# Nanobody substitutions against a LytTR family regulator

The target is a LytTR family transcriptional regulator from Cytophagales, possibly just one domain of it.

Target sequence: MNPLLPLSNHTSPRTNQVATIRVNDPLYGWRTRSIHELVMIRGAKGYSWLHWRDGSRHIMAYTLKHYELQLPNAAYIRIHQNCLVNRAFVQKVQLTHKGPMLHLSSGEKVAVSRRRWVSVKRALNPNPWTGVVEDHVPSASFAASDLD

Starting nanobody, numbered sequentially along the chain: QVQLQESGGGLVQAGGSLRLSCAASGRTSSLLSMGWFRQAPGKEREFVATIYLEDGVTYYTDSVKGRFTISRDNAKNTVYLQMNSLKPDDTAVYYCAAGRGPGGNLRRESRYDYWGQGTQVTVSS

Here is the predicted structure of the unmutated complex.
Amino acid sequence: MNPLLPLSNHTSPRTNQVATIRVNDPLYGWRTRSIHELVMIRGAKGYSWLHWRDGSRHIMAYTLKHYELQLPNAAYIRIHQNCLVNRAFVQKVQLTHKGPMLHLSSGEKVAVSRRRWVSVKRALNPNPWTGVVEDHVPSASFAASDLD
Amino acid sequence: QVQLQESGGGLVQAGGSLRLSCAASGRTSSLLSMGWFRQAPGKEREFVATIYLEDGVTYYTDSVKGRFTISRDNAKNTVYLQMNSLKPDDTAVYYCAAGRGPGGNLRRESRYDYWGQGTQVTVSS
Repeated sequence: MNPLLPLSNHTSPRTNQVATIRVNDPLYGWRTRSIHELVMIRGAKGYSWLHWRDGSRHIMAYTLKHYELQLPNAAYIRIHQNCLVNRAFVQKVQLTHKGPMLHLSSGEKVAVSRRRWVSVKRALNPNPWTGVVEDHVPSASFAASDLD
Repeated sequence: QVQLQESGGGLVQAGGSLRLSCAASGRTSSLLSMGWFRQAPGKEREFVATIYLEDGVTYYTDSVKGRFTISRDNAKNTVYLQMNSLKPDDTAVYYCAAGRGPGGNLRRESRYDYWGQGTQVTVSS
């Protein structure tokens, strides 16, 4: 051991975050997959369903909070008590009479809890002054879907 | 606690279709998944397909992908196996199985808490 390794204890989530996670595929065993292909995670009965870009899904015996603590905070947003979404896949936001709905580029649509909407909206557009006007950021399309 | 009753087996010519049903009764709210295994004469029982009942997520062994479809009717506590393009190699006793846990390895029989008695499927050439 080296006592200087606690410097990696900088508590920066990004220095401790991996670009991959291991999943236990129910037919093929343990696989390593890139978090950049992970669209969202849904919690259910103490388990988590991992939804992948290719349409596959894996059930894992870890809680949603376990994944929330492991994944990069800037990239994965808790939108519901039972749902964590990769912001890279958010295509647009639709305001409905039942509340905000995220449309994901995977084709999935997911509700945002009312309690979390303010923080989710900030996370999808963290700083209106950053000069993102020339970037076509998918999460910046609020106006087109707000009337529904 | 849970009883599983298979039906729908029979004799069919190669290229034909059959639909198996498995009705669950008893304490069915405890079930997380239901699926099918099969056992050909002289062979070990092998995994065919599983469906997770709440989420509808399905898994299939490779030899049946594209030919078999597992589905559910939660109101009836029933799972179906639609078997198309049947081959003589599909001849087996088909068993319904149900489990309470998420399961890592769907091929392991010990993963499943409840089993049906089996229904014969025979595919003639």

All structures and binding effects here are computed rather than measured, so they may be mistaken.

## CDR2 and CDR3 around target P26, L27 and I59

The starting nanobody is the current lead, and the first mutant is L32M/L106F. In CDR1, L32 only grazes target Y47 and I59. In CDR3, L106 rests against target P26 and L27 and forms a backbone-to-backbone hydrogen bond with P26. The predicted result is a large affinity loss. The mutant has no reliable pose, so its contacts are unknown. A rigid ring may fit poorly where leucine sits, though either substitution could be responsible.

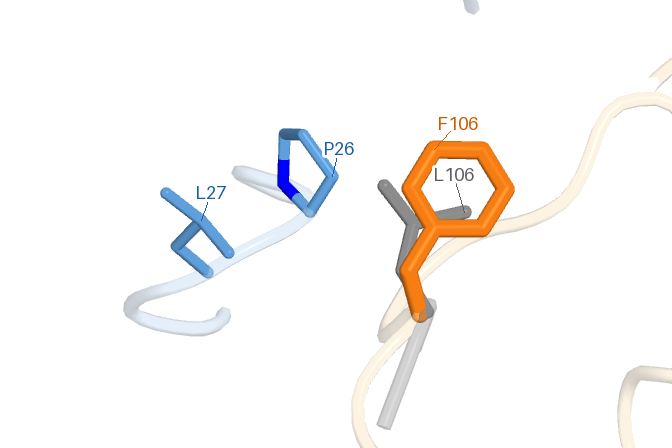
L106F beside target P26 and L27, with the old side chain gray, the new one orange and target residues blue. In every panel, a dashed line is a polar contact in that particular model; only those that persist from model to model count as bonds in the text.

Next is Y59E/R107S. CDR2's Y59 lies against target P26 and L27 and hydrogen-bonds to the target backbone at R57. CDR3's R107 touches target L27 and bonds to its backbone. With these in place, the binder is predicted to fall far short of the current lead. Its placement is uncertain. Glutamate lacks the ring and serine lacks the reach, so both anchors could be gone.

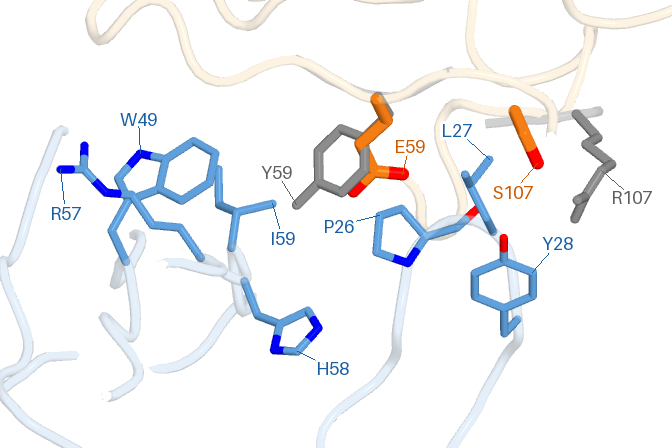
Y59E/R107S overlaid on the earlier pose, near target P26, L27 and R57.

Y59I/P102Y replaces the same tyrosine along with CDR3's P102, which sits against target Y47 and I59. As modeled, the pair appears to impair binding severely. No dependable pose emerges. Isoleucine is hydrophobic but cannot supply tyrosine's hydrogen bond, and replacing proline may also reshape CDR3.

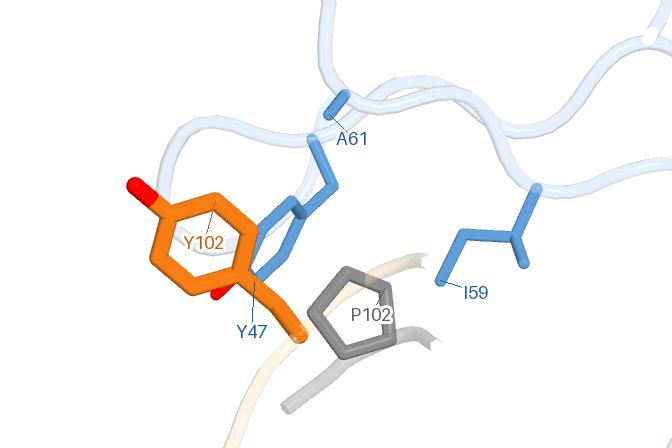
P102Y overlaid on the earlier pose, with target Y47, I59 and A61.

Y59R/P102V revisits both sites, the tyrosine by target P26, L27 and R57 and the proline by target Y47 and I59. It is predicted to weaken binding sharply. The complex is again unresolved. Valine is close to proline in size, which makes arginine the likelier culprit, especially so near the target's positively charged R57.

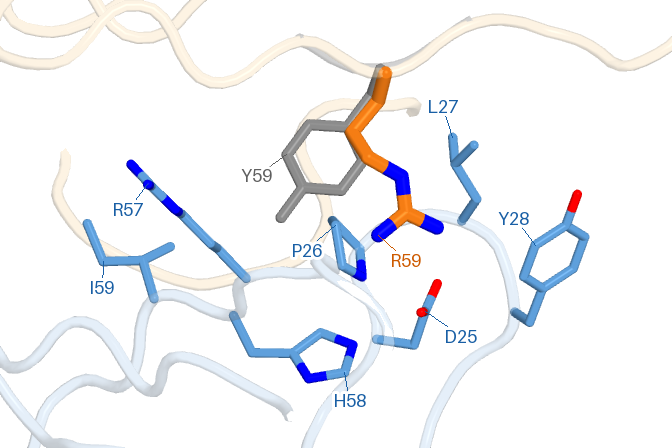
Y59R overlaid on the earlier pose, near target P26, L27 and R57.

Y52R/Y59N removes Y59, with its bond to the target R57 backbone, and CDR2's Y52, which lies against target W49 and I59. Predicted affinity drops steeply. There is no trustworthy pose to inspect, but trading both rings for polar side chains plausibly costs much of the hydrophobic contact.

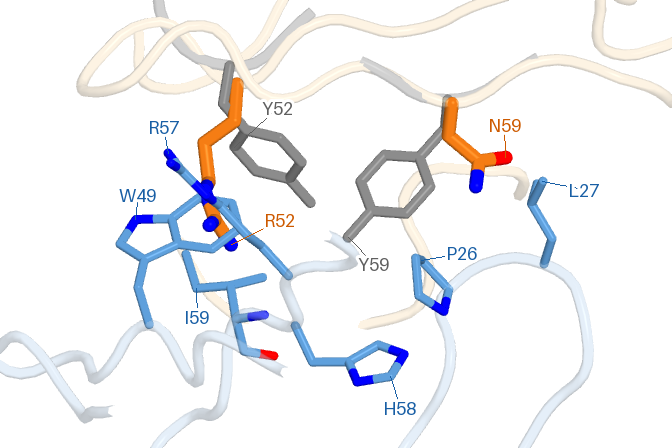
Y52R/Y59N overlaid on the earlier pose, with target P26, W49, R57 and I59.

L106T/R107Y alters the CDR3 neighbors that together hold target P26 and L27 through close contact and hydrogen bonds. This binder is expected to underperform the current lead by a wide margin. The model cannot place it with confidence. Threonine offers less nonpolar surface than leucine, and tyrosine may be unable to copy arginine's approach to the target backbone.

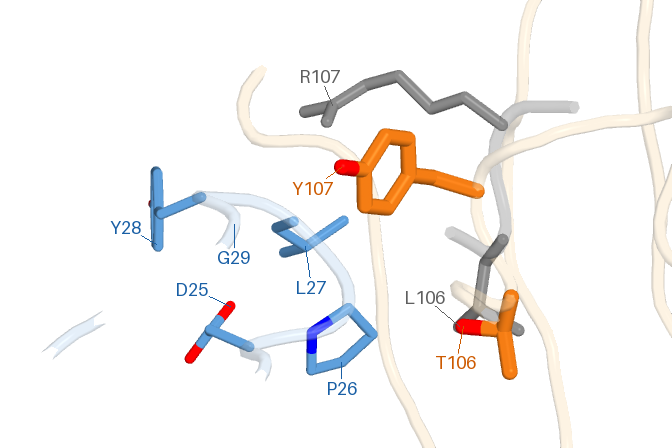
L106T/R107Y beside target P26, L27 and Y28.

V57I/Y59S enlarges CDR2's V57, which touches target W49 and R57, and shortens Y59, which spans target P26, L27 and R57. In the model, binding appears badly impaired. No clear pose results. Serine keeps a hydroxyl but probably holds it too far from the target, although the extra bulk at binder position 57 could also matter.

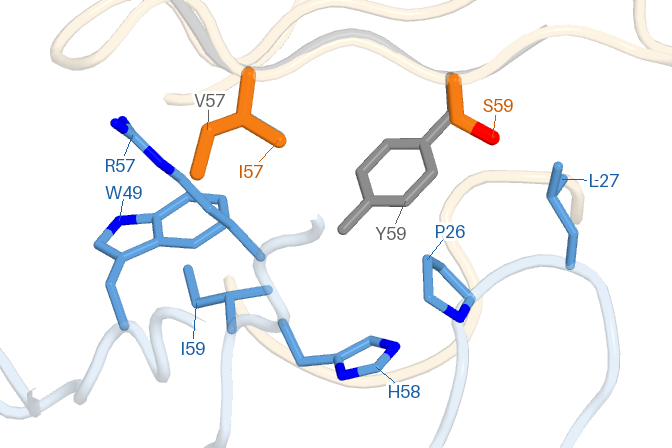
V57I/Y59S overlaid on the earlier pose, near target P26, W49 and R57.

Y59V/G104R pairs another replacement of that tyrosine with one at CDR3's G104, which brushes target N24 and P26. The calculation predicts much weaker binding. The arrangement of the chains is uncertain. Valine has neither ring nor hydroxyl, and arginine may restrict a loop shape that glycine allows.

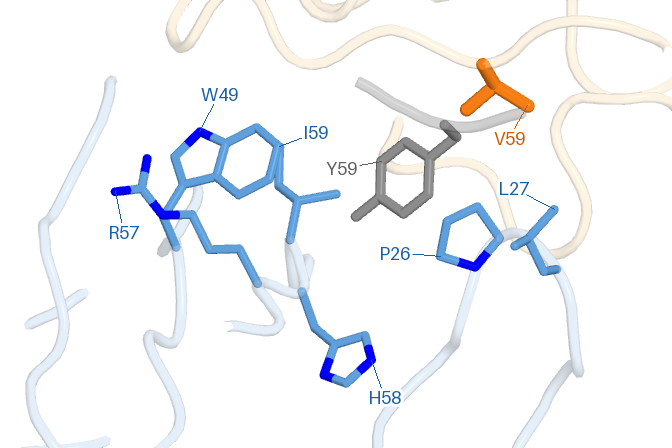
Y59V with target P26, L27, R57 and I59.

## The Y47 and W49 side of the target, and its neighbors

V57K/G101E puts charges in place of V57, which meets target W49 and R57, and CDR3's G101, which only just reaches target Y47. The prediction is a large loss of affinity. No pose is well supported. Lysine could be repelled by target R57, or glutamate could strain the loop.

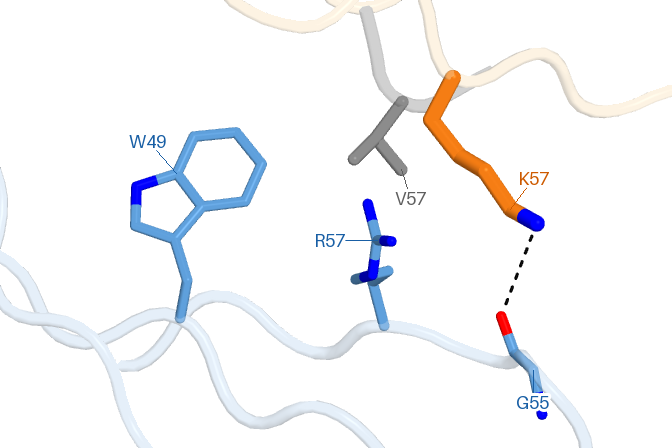
V57K beside target W49, G55 and R57.

L32M/P102K changes two residues facing target Y47 and I59, where L32 makes glancing contact and P102 sits snugly. With these in place, the binder is predicted to outperform the current lead. M32 now rests on target Y47. K102 also contacts that ring, gives up target I59 and gains a hydrogen bond to the target backbone at K45. Methionine's flexible reach and the new bond could each contribute.

This mutant becomes the current lead. Since it tolerates M32, L106F looks the more likely cause of the first mutant's predicted loss.

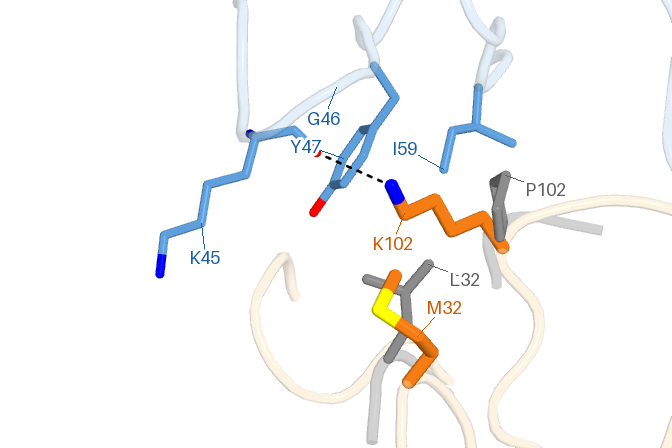
L32M/P102K with target K45, G46, Y47 and I59.

On that background, G104D/R107M replaces a glycine skimming target P26 and the arginine that touches and hydrogen-bonds to target L27. As modeled, it appears to harm binding greatly. The pose is unreliable. Methionine keeps a long nonpolar chain but cannot donate arginine's hydrogen bond, and aspartate may be awkward in the loop.

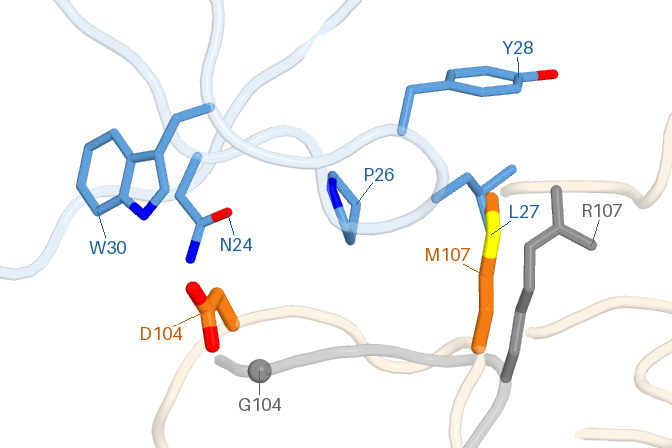
G104D/R107M overlaid on the earlier pose, near target N24, P26 and L27.

V57L/L106W adds bulk at V57, beside target W49 and R57, and at L106, beside target P26 and L27. It is predicted to weaken binding drastically. No convincing complex forms in the model. Both residues stay hydrophobic, so shape is the likely issue, and tryptophan may crowd the target much as phenylalanine might.

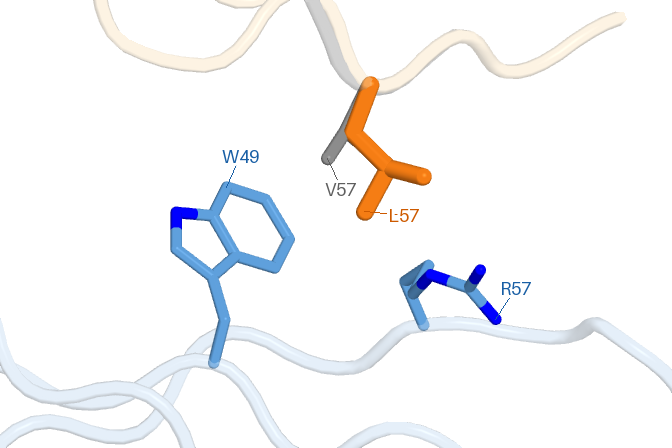
V57L overlaid on the earlier pose, with target W49 and R57.

D55F/Y59R replaces CDR2's D55, which touches and hydrogen-bonds to target W49, together with Y59. In the current lead, that tyrosine contacts target P26 and bonds to the R57 backbone. The predicted affinity loss is large. Placement is uncertain here too. Phenylalanine cannot make aspartate's hydrogen bond, and Y59R was already suspect.

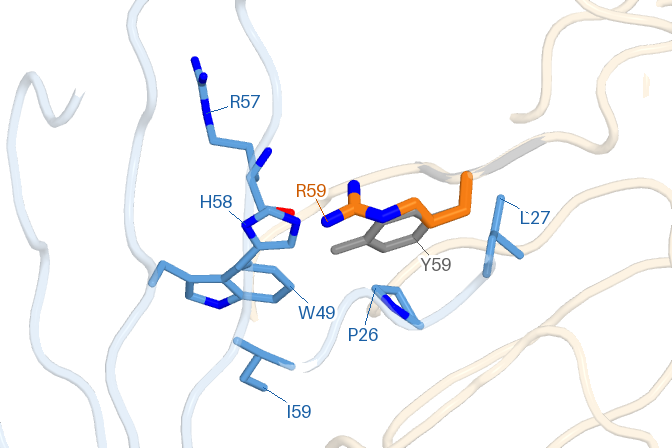
Y59R overlaid on the earlier pose, among target P26, W49, R57 and I59.

D55E/K102V lengthens the acid at target W49 and replaces the lysine that meets target Y47 and the K45 backbone. Carrying this pair, the binder is expected to beat the current lead. E55 keeps the contact and hydrogen bond with target W49 and adds a bond to target Y47, probably thanks to its extra methylene. V102 loses the K45 bond but lies against both target Y47 and I59.

The credit cannot be divided, but the lysine's bond is evidently dispensable. Valine's presence here also points toward Y59R as the problem in Y59R/P102V. Both substitutions join M32 in the new current lead.

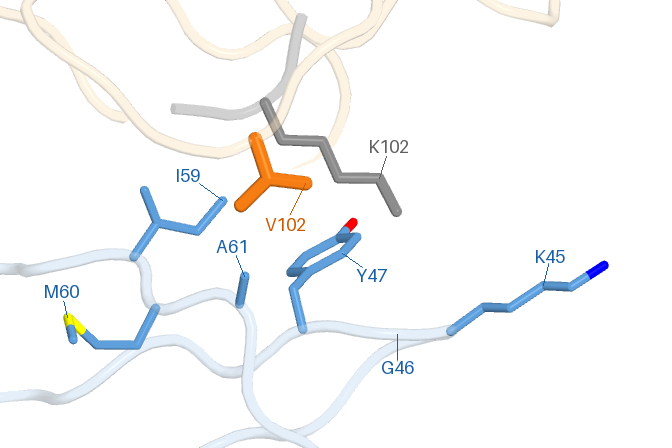
K102V with target K45, Y47, I59 and A61.

Y59L/V102L puts leucine in place of Y59, at target P26 and R57, and V102, at target Y47 and I59. The modeled pair appears to impair binding heavily. No firm pose is found. Binder position 102 accommodates proline, lysine and valine, so the missing tyrosine is the stronger suspect, though leucine could fit badly at either site.

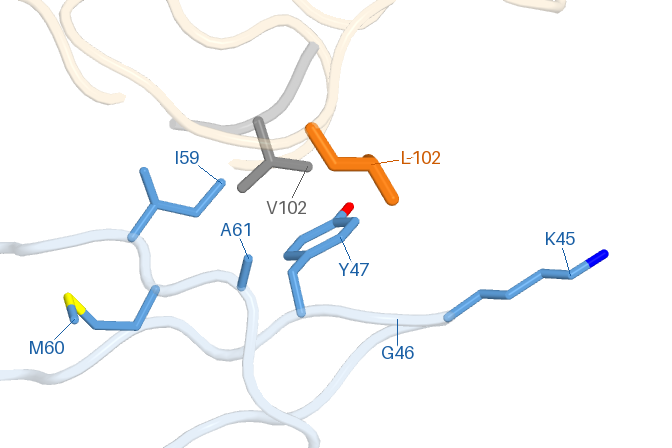
V102L overlaid on the earlier pose, near target Y47, I59 and A61.

## CDR3 beside target N24, P26 and L27

G104N/L106A changes the glycine grazing target N24 and P26 and trims the leucine that covers target P26 and L27. It is predicted to weaken binding greatly. A106 retains its contact and backbone hydrogen bond with target P26 but no longer reaches L27. N104 makes no consistent contact with the target.

Elsewhere, the binder's G103 backbone gains a hydrogen bond to target N24, while E55 loses its bond to target Y47. The backbone bond at position 106 therefore seems insufficient alone. Leucine's side chain probably matters, although asparagine may also shift the loop.

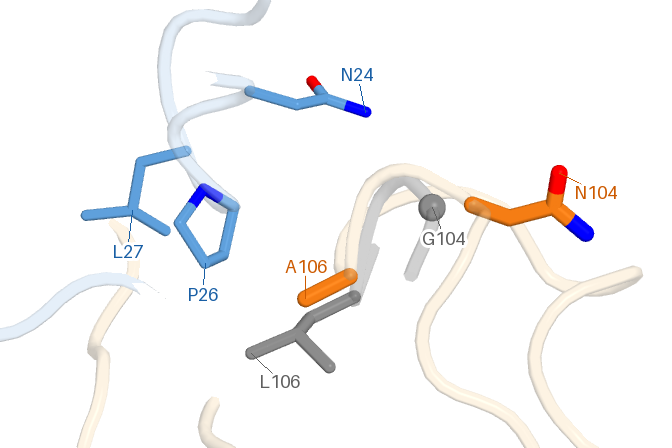
G104N/L106A beside target N24, P26 and L27.

## What this target wants from a binder

The best design is the starting nanobody with L32M/D55E/P102V. It is predicted to bind better than the start, with moderate confidence in the modeled interface.

Final sequence: QVQLQESGGGLVQAGGSLRLSCAASGRTSSLMSMGWFRQAPGKEREFVATIYLEEGVTYYTDSVKGRFTISRDNAKNTVYLQMNSLKPDDTAVYYCAAGRGVGGNLRRESRYDYWGQGTQVTVSS

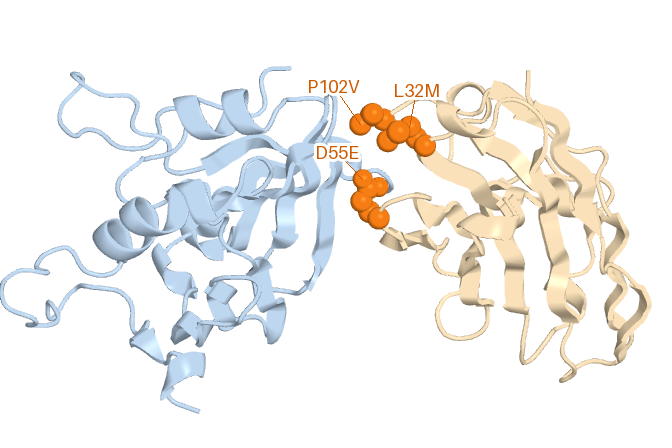
The whole final complex, with the target pale blue, the binder pale orange and the side chains that differ from the start as orange spheres.

The predictions favor keeping the binder's hold on target P26 and L27. That means a medium aliphatic side chain at L106, a long hydrogen-bond donor at R107, and a tyrosine at 59 to touch P26 while bonding to the target R57 backbone. Every mutant lacking one of these is predicted to be far worse, although each also carries a second substitution. Framework residues F47 and D62, never varied, add a contact with target L27 and a hydrogen bond to target Y28.

Around target W49, the models favor retaining aromatic Y52 and compact V57. The predicted gains come near target Y47, with flexible M32 against its ring, V102 bridging it and target I59, and E55 long enough to hydrogen-bond to both Y47 and W49.

The predictions argue against replacing Y59 or R107, making position 106 much larger or smaller, enlarging V57, or adding side chains at CDR3's G101 and G104.